The target here is a carrier domain from a protein of the Terrabacteria group; carrier domains ferry chemical groups between enzymes on a flexible arm attached to a conserved serine. The binder is a nanobody of 112 residues. Both chains are numbered sequentially, not by an antibody scheme.

Target: MNAVRETVALVLGLDVSDVSASTSPETAPAWDSVRFVELVFALEDRLGFQFTFDEIARMCSVADIERALEIRSKEEPTAT

Starting design: EVQLVESGGGLVQAGGSLRLSCVASGITISNHFLAWYRQPPGNERDWVATIIGSRTGYADSVKGRFTVSRDNAKNTLYLQMNSLEPEDTATYYCWDKMSQIWGQGTLVTVSS

In silico complex, binder last:
């Protein structure tokens, strides 16, 4: 059901039950530059669109990823 | 320790070209999210270009004129700047997202 957390768990080699909104490079040592790039591309593949570079730059945690998706689903990209 | 060192800046006339370099140490840049930013005199730092994996992106103001690339053998990020305009005058910085490290910057001055 939660595509973001399932993908994070898969890419980082975690149990999905251990993935939370606070999961980040600071809490998950496996979250390095290589895995972050893999995570972004895996999400794009699964969701069928590409994140903007601005969106990717802001992705510092699972919460940030979920926020980016929430914004896309609710509003036009030009929302204030 | 991660360090990024920019070079290649200088004085160039409008219409000219420069290639900036950002040499990384302490990391291997082949799969990093790396970006170029610039800070015009007296202004805020603005995004210029990004490379993530093999994907690249550019600010509208530089699209078609600037090209970002990397050379894995030299562990170096490049910014090729063509058709330079006086508005491109700025200190240019490279940035690595994961480490949050900035380079020291290299000054580009475009004269009319």
């Amino acid at each position: 059901m939660n595509a973001v957390r399932e993908t994070v768990a898969l890419v980082l080699g975690l149990d999905v039950s251990d993935v939370s909104a606070s999961t980040s490079p600071e809490t998950a040592p496996a979250w390095d530059s290589v895995r972050f790039v893999e995570l972004v591309f895996a999400l794009e593949d699964r969701l069928g669109f590409q994140f903007t570079f601005d969106e990717i730059a802001r992705m510092c945690s699972v919460a940030d990823i979920e926020r980016a998706l929430e914004i896309r689903s609710k509003e036009e990209p030009t929302a204030t | 320790e991660v360090q990024l060192v920019e070079s290649g800046g200088g004085l160039v006339q409008a219409g000219g070209s420069l290639r900036l370099s950002c040499v990384a140490s302490g990391i291997t840049i082949s799969n990093h999210f790396l970006a170029w930013y610039r800070q015009p005199p007296g202004n805020e730092r603005d995004w210029v270009a990004t490379i993530i994996g093999s994907r690249t992106g550019y600010a509208d103001s530089v699209k078609g004129r600037f090209t970002v690339s990397r050379d894995n053998a030299k562990n170096t990020l490049y910014l090729q700047m063509n058709s330079l305009e006086p508005e491109d005058t700025a200190t240019y910085y490279c940035w690595d997202k994961m480490s949050q490290i900035w380079g020291q910057g290299t000054l580009v001055t475009v004269s009319s």

All structures and binding effects described on this page were computed, and none was measured in the laboratory.

In the starting model, the nanobody sat across a largely greasy patch of the target, with Phe53 near its middle. From CDR1, binder His32 hydrogen-bonded to target Ser33, and Phe33 lay against Ile56 and Ala57. Framework Trp47 and CDR2 residue Thr50 both touched Phe53, while Ile52 reached Val37 and Phe53. Arg55, also in CDR2, formed a salt bridge with Glu44 and lay along Phe41, Gln50 and Phe53. In CDR3, Lys97 hydrogen-bonded to the backbone of Ala57 and Met59 and lay against Phe36 and Ala57. Its neighbor Met98 covered Pro25, Asp32, Ser33 and Phe36. This design was the first parent.

## Trial 1: N31L/R55I

This variant changed Asn31 in CDR1 to leucine and Arg55 in CDR2 to isoleucine. The pair was computed to be unfavorable, and the parent stayed. In the parent, Asn31 made only light contact with target Ser33, Val34 and Val37, whereas Arg55 paired with Glu44 and lay over Phe41, Gln50 and Phe53. The model of the variant gave no reliable placement for either new side chain. Isoleucine has no charge to offer Glu44, which may have contributed, but the two changes were not separated.

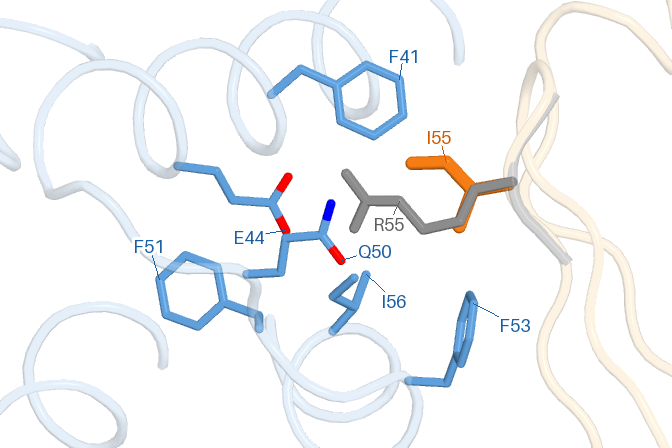
Close-up of R55I laid onto the parent's pose, with the old side chain in gray, the new one in orange and target residues, including Glu44, Gln50 and Phe53, in blue. Throughout, dashed lines are the polar contacts of just the one model drawn; the discussion ignores those that don't recur across predictions.

## Trial 2: M98L

Here Met98 in CDR3 became leucine. The change was computed to be unfavorable, so the starting design remained the parent. Met98 had covered target Pro25, Asp32, Ser33 and Phe36, but the variant's binding pose was too uncertain to show what Leu98 touched. Both side chains are hydrophobic and similar in size, and the contacts alone do not explain the result.

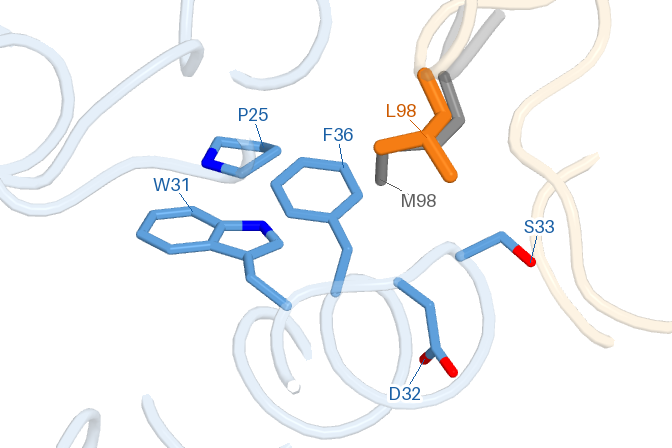
Close-up of M98L beside target residues Pro25, Trp31, Asp32, Ser33 and Phe36.

## Trial 3: K97F

Lys97, next door in CDR3, was changed to phenylalanine. Computed to be unfavorable, the change was dropped. The parent's lysine hydrogen-bonded to the backbone of target Ala57 and Met59 while lying against Phe36 and Ala57. No trustworthy pose came back for the variant. Phenylalanine's side chain cannot form hydrogen bonds of that kind, and their loss probably outweighed whatever an aromatic ring could add beside Phe36.

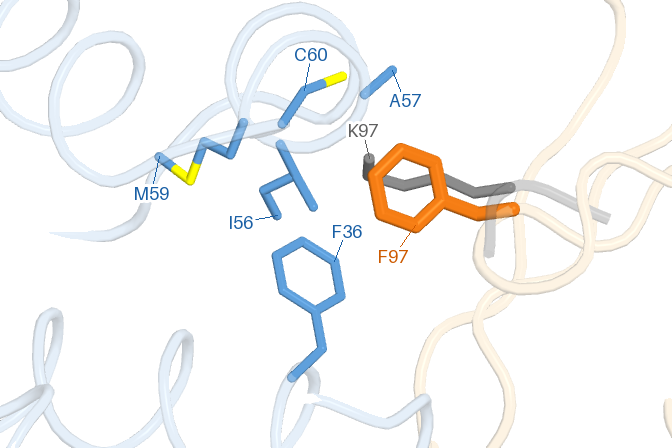
Close-up of K97F near target residues Phe36, Ile56, Ala57, Met59 and Cys60.

## Trial 4: F33Q

In CDR1, Phe33 was replaced by glutamine. Its effect was computed to be unfavorable, and the parent did not change. Phe33 had rested on target Ile56 and Ala57, two hydrophobic residues. Gln33 could not be placed with confidence. The likely cost was the loss of the aromatic ring from a greasy part of the surface.

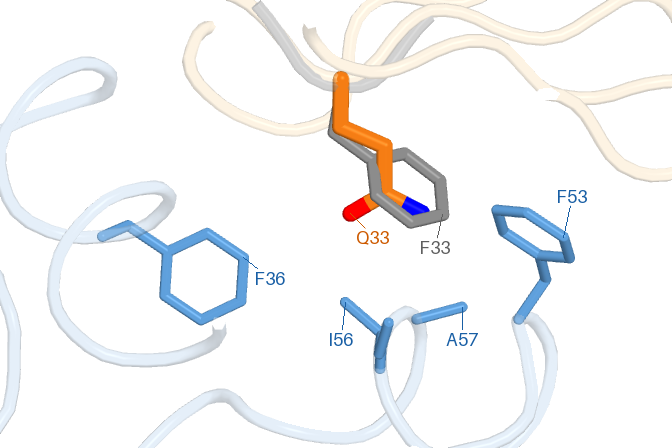
Close-up of F33Q laid onto the parent's pose, with target residues Phe36, Phe53, Ile56 and Ala57.

## Trial 5: R55L

This variant carried a single change in CDR2, Arg55 to leucine. It too was computed to be unfavorable, leaving the starting design as the parent. The arginine had joined a salt bridge to target Glu44 with contacts along Phe41, Gln50 and Phe53. With leucine, the model settled on no dependable pose. Leucine could still suit the phenylalanines, but it carries no charge for Glu44, a probable part of the penalty.

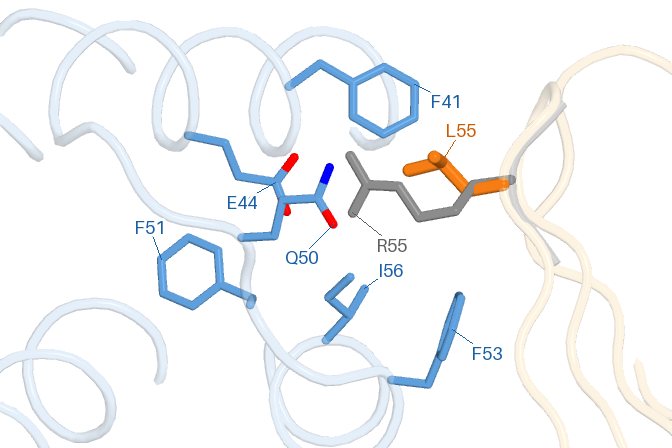
Close-up of R55L laid onto the parent's pose, with target residues Phe41, Glu44, Gln50, Phe51, Phe53 and Ile56.

## Trial 6: R55L/M98N

Arg55 again became leucine, this time together with Met98 to asparagine in CDR3. The combination was computed to be unfavorable and was not kept. It put at risk both the Glu44 salt bridge and Met98's cover over target Pro25, Asp32, Ser33 and Phe36, and neither new residue had a reliable position. Since R55L was already unfavorable by itself, this result does not show what M98N contributed.

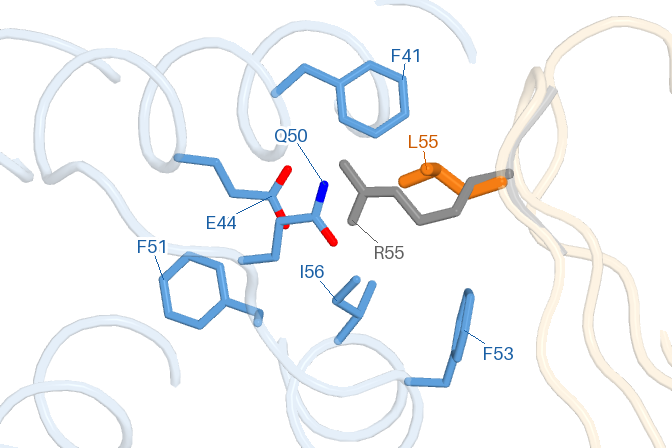
Close-up of R55L, from the R55L/M98N variant, laid onto the parent's pose near target residues Glu44, Gln50 and Phe53.

## Trial 7: H32Q/T50A

His32 in CDR1 became glutamine, and Thr50 in CDR2 became alanine. Together they were computed to be favorable, and this variant became the new parent. Gln32 kept both the hydrogen bond to target Ser33 and the contact with it that His32 had made. Ala50 still touched Phe53, as Thr50 had. With the listed contacts unchanged, they do not explain the gain, nor can it be assigned to one change.

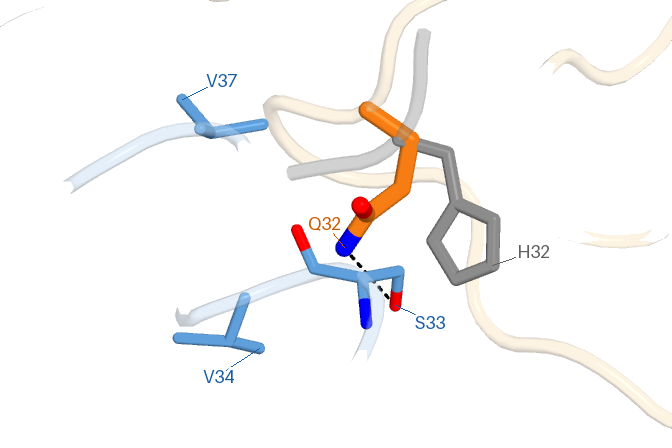
Close-up of H32Q beside target residues Ser33, Val34 and Val37.

## Trial 8: M98L

Met98 to leucine was tried again, now on the parent carrying Gln32 and Ala50. Once more it was computed to be unfavorable, and the parent was retained. This time the model did place the side chain: Leu98 kept target Pro25, Asp32 and Ser33 but lost Phe36, which Met98 had reached. That lost hydrophobic contact may account for some of the penalty.

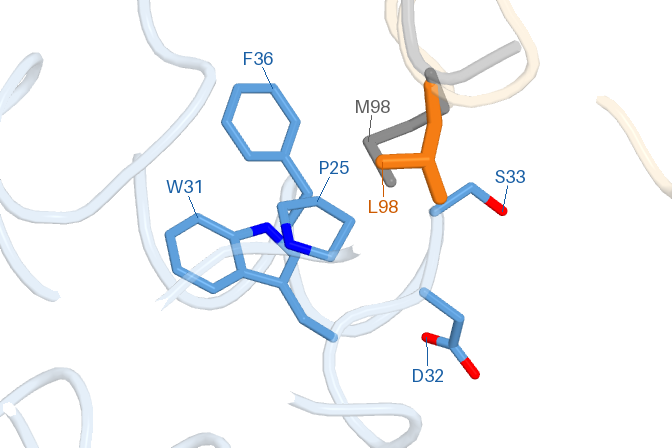
Close-up of M98L on the Gln32/Ala50 parent, with target residues Pro25, Trp31, Asp32, Ser33 and Phe36.

## Trial 9: I51M/G57R

Two CDR2 positions changed at once, Ile51 to methionine and Gly57 to arginine. The variant was computed to be strongly unfavorable and was discarded. Both parent residues sat at the margin of the interface, each only grazing target Phe53, and neither replacement could be located with confidence. Such slight contacts do not explain so large an effect, and the pairing leaves open which change caused it.

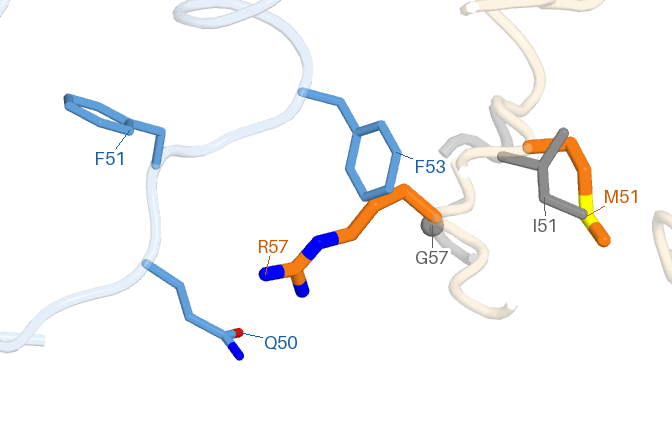
Close-up of I51M and G57R laid onto the parent's pose, with target residues Gln50, Phe51 and Phe53.

## Trial 10: M98P

Met98 was next changed to proline. This was computed to be unfavorable, and Met98 stayed in the parent. Of the four target residues the methionine had covered, Pro98 held on to Ser33 alone, giving up Pro25, Asp32 and Phe36. Elsewhere in CDR3, binder Trp95 also lost its contact with target Ala57. Proline's smaller side chain probably covered too little of this surface.

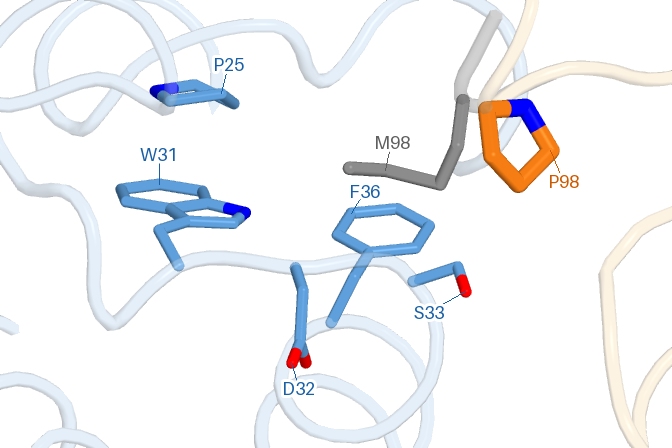
Close-up of M98P beside target residues Pro25, Trp31, Asp32, Ser33 and Phe36.

## Trial 11: I52L

Ile52, in CDR2, was swapped for its isomer leucine. The swap was computed to be unfavorable, and the parent kept its isoleucine. Ile52 had touched target Val37, Phe41 and Phe53. Leu52 touched all three and added Val40 and Ile56, while binder Arg55 lost its contact with Gln50. More contacts thus came with a worse prediction, and the contact pattern offers no clear reason.

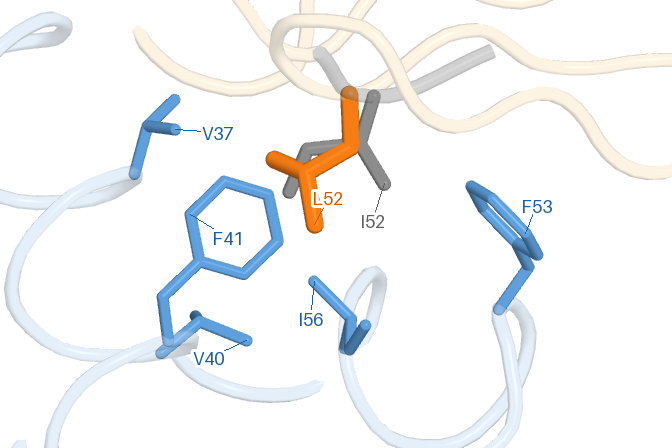
Close-up of I52L among target residues Val37, Val40, Phe41, Phe53 and Ile56.

## Trial 12: F33Y

Phe33 in CDR1 became tyrosine, which adds one hydroxyl group to the ring. The change was computed to be favorable, and the variant took over as the parent. Tyr33 preserved the contacts with target Phe53, Ile56 and Ala57 and gained a hydrogen bond to the backbone of Phe53. That extra bond, made without giving up the aromatic ring, is the likeliest source of the improvement.

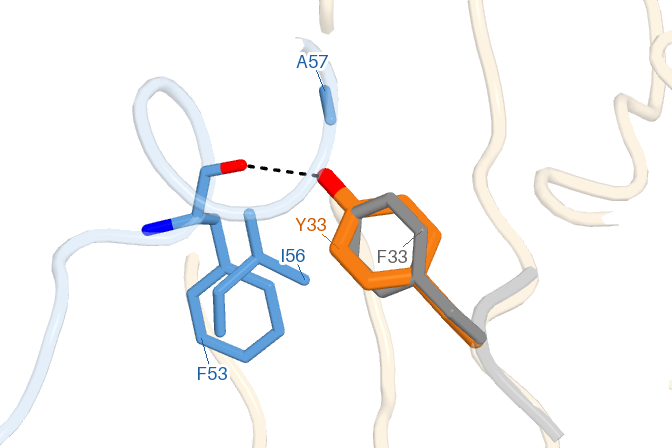
Close-up of F33Y with target residues Phe53, Ile56 and Ala57.

## Trial 13: R55K

This variant replaced Arg55 with lysine, the other long, positively charged side chain. It was computed to be strongly unfavorable, so Arg55 remained. In the parent, the arginine held its salt bridge to target Glu44 and lay against Gln50 and Phe53; the model found no convincing pose with lysine. Positive charge alone therefore seems insufficient here, and arginine's larger, flat charged group may matter as well.

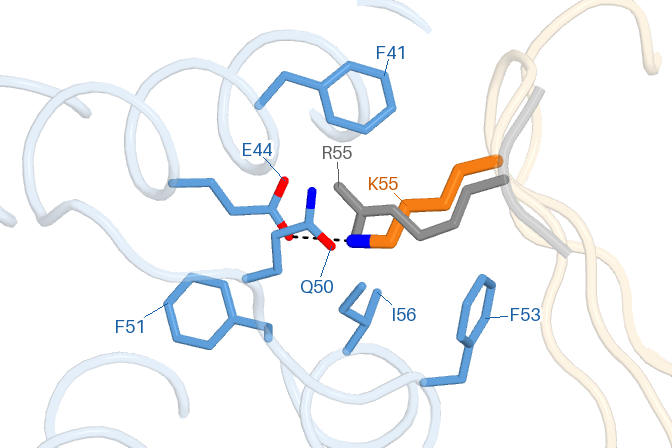
Close-up of R55K near target residues Phe41, Glu44, Gln50, Phe51, Phe53 and Ile56.

## Trial 14: R55F

At the same position, arginine gave way to phenylalanine. The result was again computed to be strongly unfavorable, with the parent unchanged. The salt bridge to target Glu44 and the contacts with Gln50 and Phe53 had no confident counterpart in the variant. An aromatic ring might have been expected to suit Phe53, but it cannot replace the charge facing Glu44, which probably counted against it.

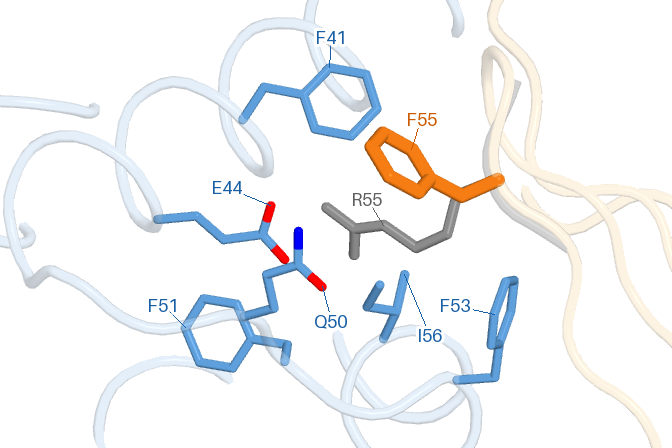
Close-up of R55F laid onto the parent's pose, with target residues Phe41, Glu44, Gln50, Phe51, Phe53 and Ile56.

## Trial 15: M98F

Met98 in CDR3 became phenylalanine. This was computed to be favorable, and the variant became the parent. Phe98 kept every target contact of the methionine, to Pro25, Asp32, Ser33 and Phe36, and added Trp31. A large aromatic side chain probably fills this area better, consistent with the poorer predictions for leucine and proline.

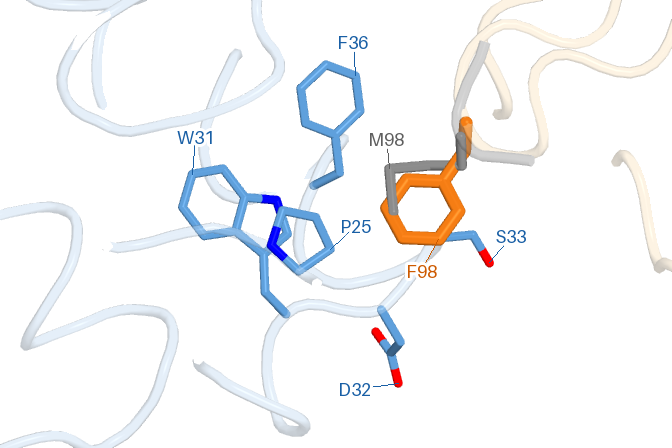
Close-up of M98F beside target residues Pro25, Trp31, Asp32, Ser33 and Phe36.

## Trial 16: Y33I

Tyr33 was changed to isoleucine, hydrophobic but not aromatic. The variant was computed to be strongly unfavorable, and Tyr33 was kept. The hydrogen bond to the backbone of target Phe53 disappeared, as did Tyr33's contacts with Phe53 and Ala57. Ile33 kept Ile56 and met Phe36 and Val37 instead. Binder Ala35, Tyr37 and Trp95 moved into contact with Phe53, while Gln32 lost Ser33 and Arg55 lost Phe53. Losing both the ring and its hydroxyl probably drove the drop.

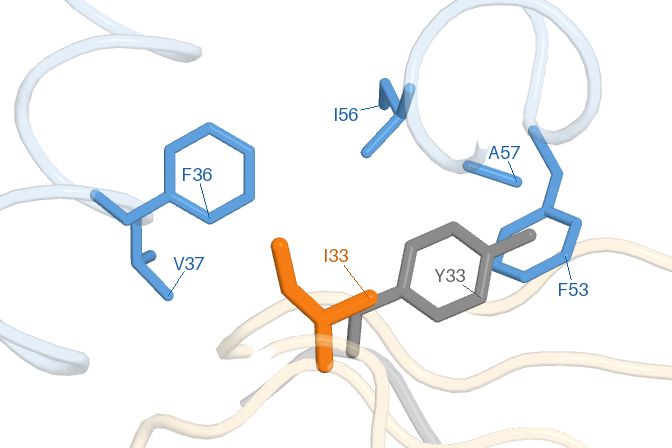
Close-up of Y33I with target residues Phe36, Val37, Phe53, Ile56 and Ala57.

## Trial 17: K97G

Lys97 became glycine, which removed its side chain altogether. That was computed to be unfavorable, and the lysine stayed. Gone were the hydrogen bonds to the backbone of target Ala57 and Met59 and the contacts with Phe36 and Ala57; Gly97 made no lasting contact of its own. With no side chain to do this work, a weaker prediction is unsurprising.

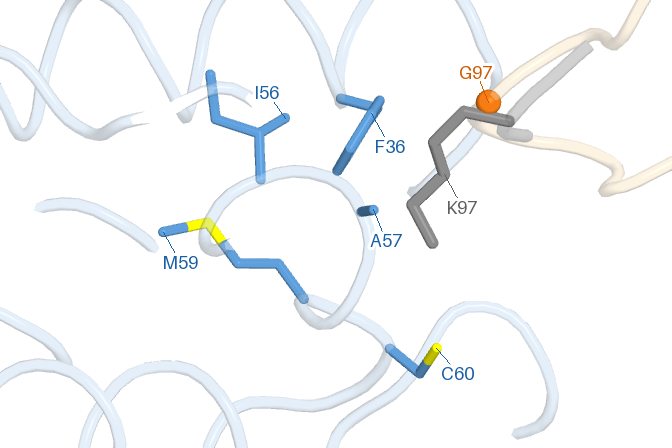
Close-up of K97G near target residues Phe36, Ile56, Ala57, Met59 and Cys60.

## Trial 18: K97R/F98N

Two CDR3 neighbors changed together, Lys97 to arginine and Phe98 to asparagine. The pair was computed to be unfavorable and was not carried forward. Arg97 preserved the lysine's contacts and hydrogen bonds and added one to the backbone of target Ile56. Asn98, by contrast, kept only Ser33 of the five residues Phe98 had touched, and binder Ile52 lost Ile56. The small, polar asparagine is the likelier culprit, though the variant does not isolate it.

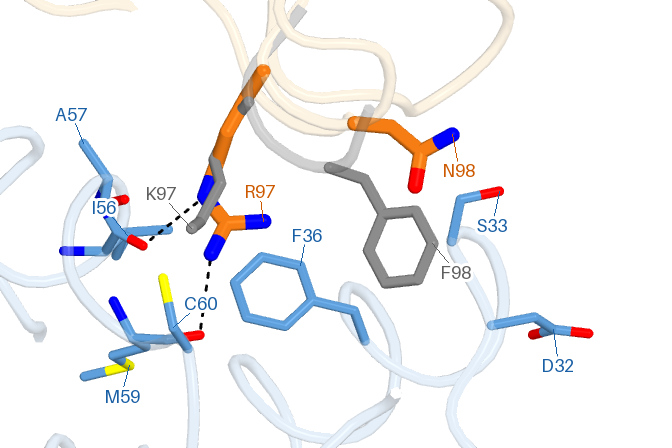
Close-up of K97R and F98N with target residues Asp32, Ser33, Phe36, Ile56, Ala57, Met59 and Cys60.

## The resulting design

The overall best was the parent left after the last trial, carrying H32Q/F33Y/T50A/M98F relative to the starting design. Taken together, the four changes were computed to be strongly favorable, with a confidently modelled interface.

Final design: EVQLVESGGGLVQAGGSLRLSCVASGITISNQYLAWYRQPPGNERDWVAAIIGSRTGYADSVKGRFTVSRDNAKNTLYLQMNSLEPEDTATYYCWDKFSQIWGQGTLVTVSS

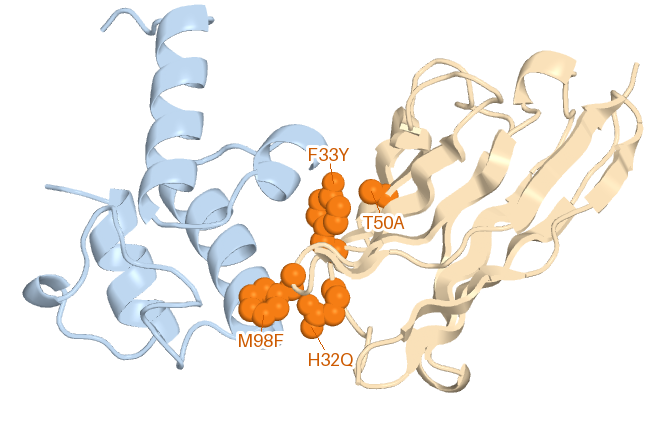
The whole final complex, with the target in pale blue, the binder in pale orange and the side chains that differ from the start as orange spheres.

## What this target wants from a binder

The predictions favor an aromatic side chain at binder position 33, against target Phe53, Ile56 and Ala57. Tyrosine did better than phenylalanine, apparently through its hydrogen bond to the Phe53 backbone, while glutamine and isoleucine both did worse.

Position 98 is best served by a large aromatic residue that spans Pro25, Trp31, Asp32, Ser33 and Phe36. Phenylalanine was favored over methionine, and leucine and proline fell short of methionine. Asparagine appeared only alongside other changes, so the case against it is weaker.

At position 55, the predictions favor arginine specifically, opposite Glu44 and beside Gln50 and Phe53. Leucine, phenylalanine and even lysine were all unfavorable as single changes, so neither greasiness nor positive charge alone appears to be enough.

Position 97 calls for a long side chain that can hydrogen-bond to the backbone of Ala57 and Met59. Lysine does this, whereas phenylalanine and glycine were unfavorable. Arginine made the same bonds but was never tested alone.

Isoleucine is preferred to leucine at position 52, for reasons the contacts do not reveal. Glutamine at 32 with alanine at 50 is favored as a pair, with the individual shares unknown. Changes at 31, 51 and 57 were seen only in unfavorable pairs, so the predictions advise caution there without singling out a cause.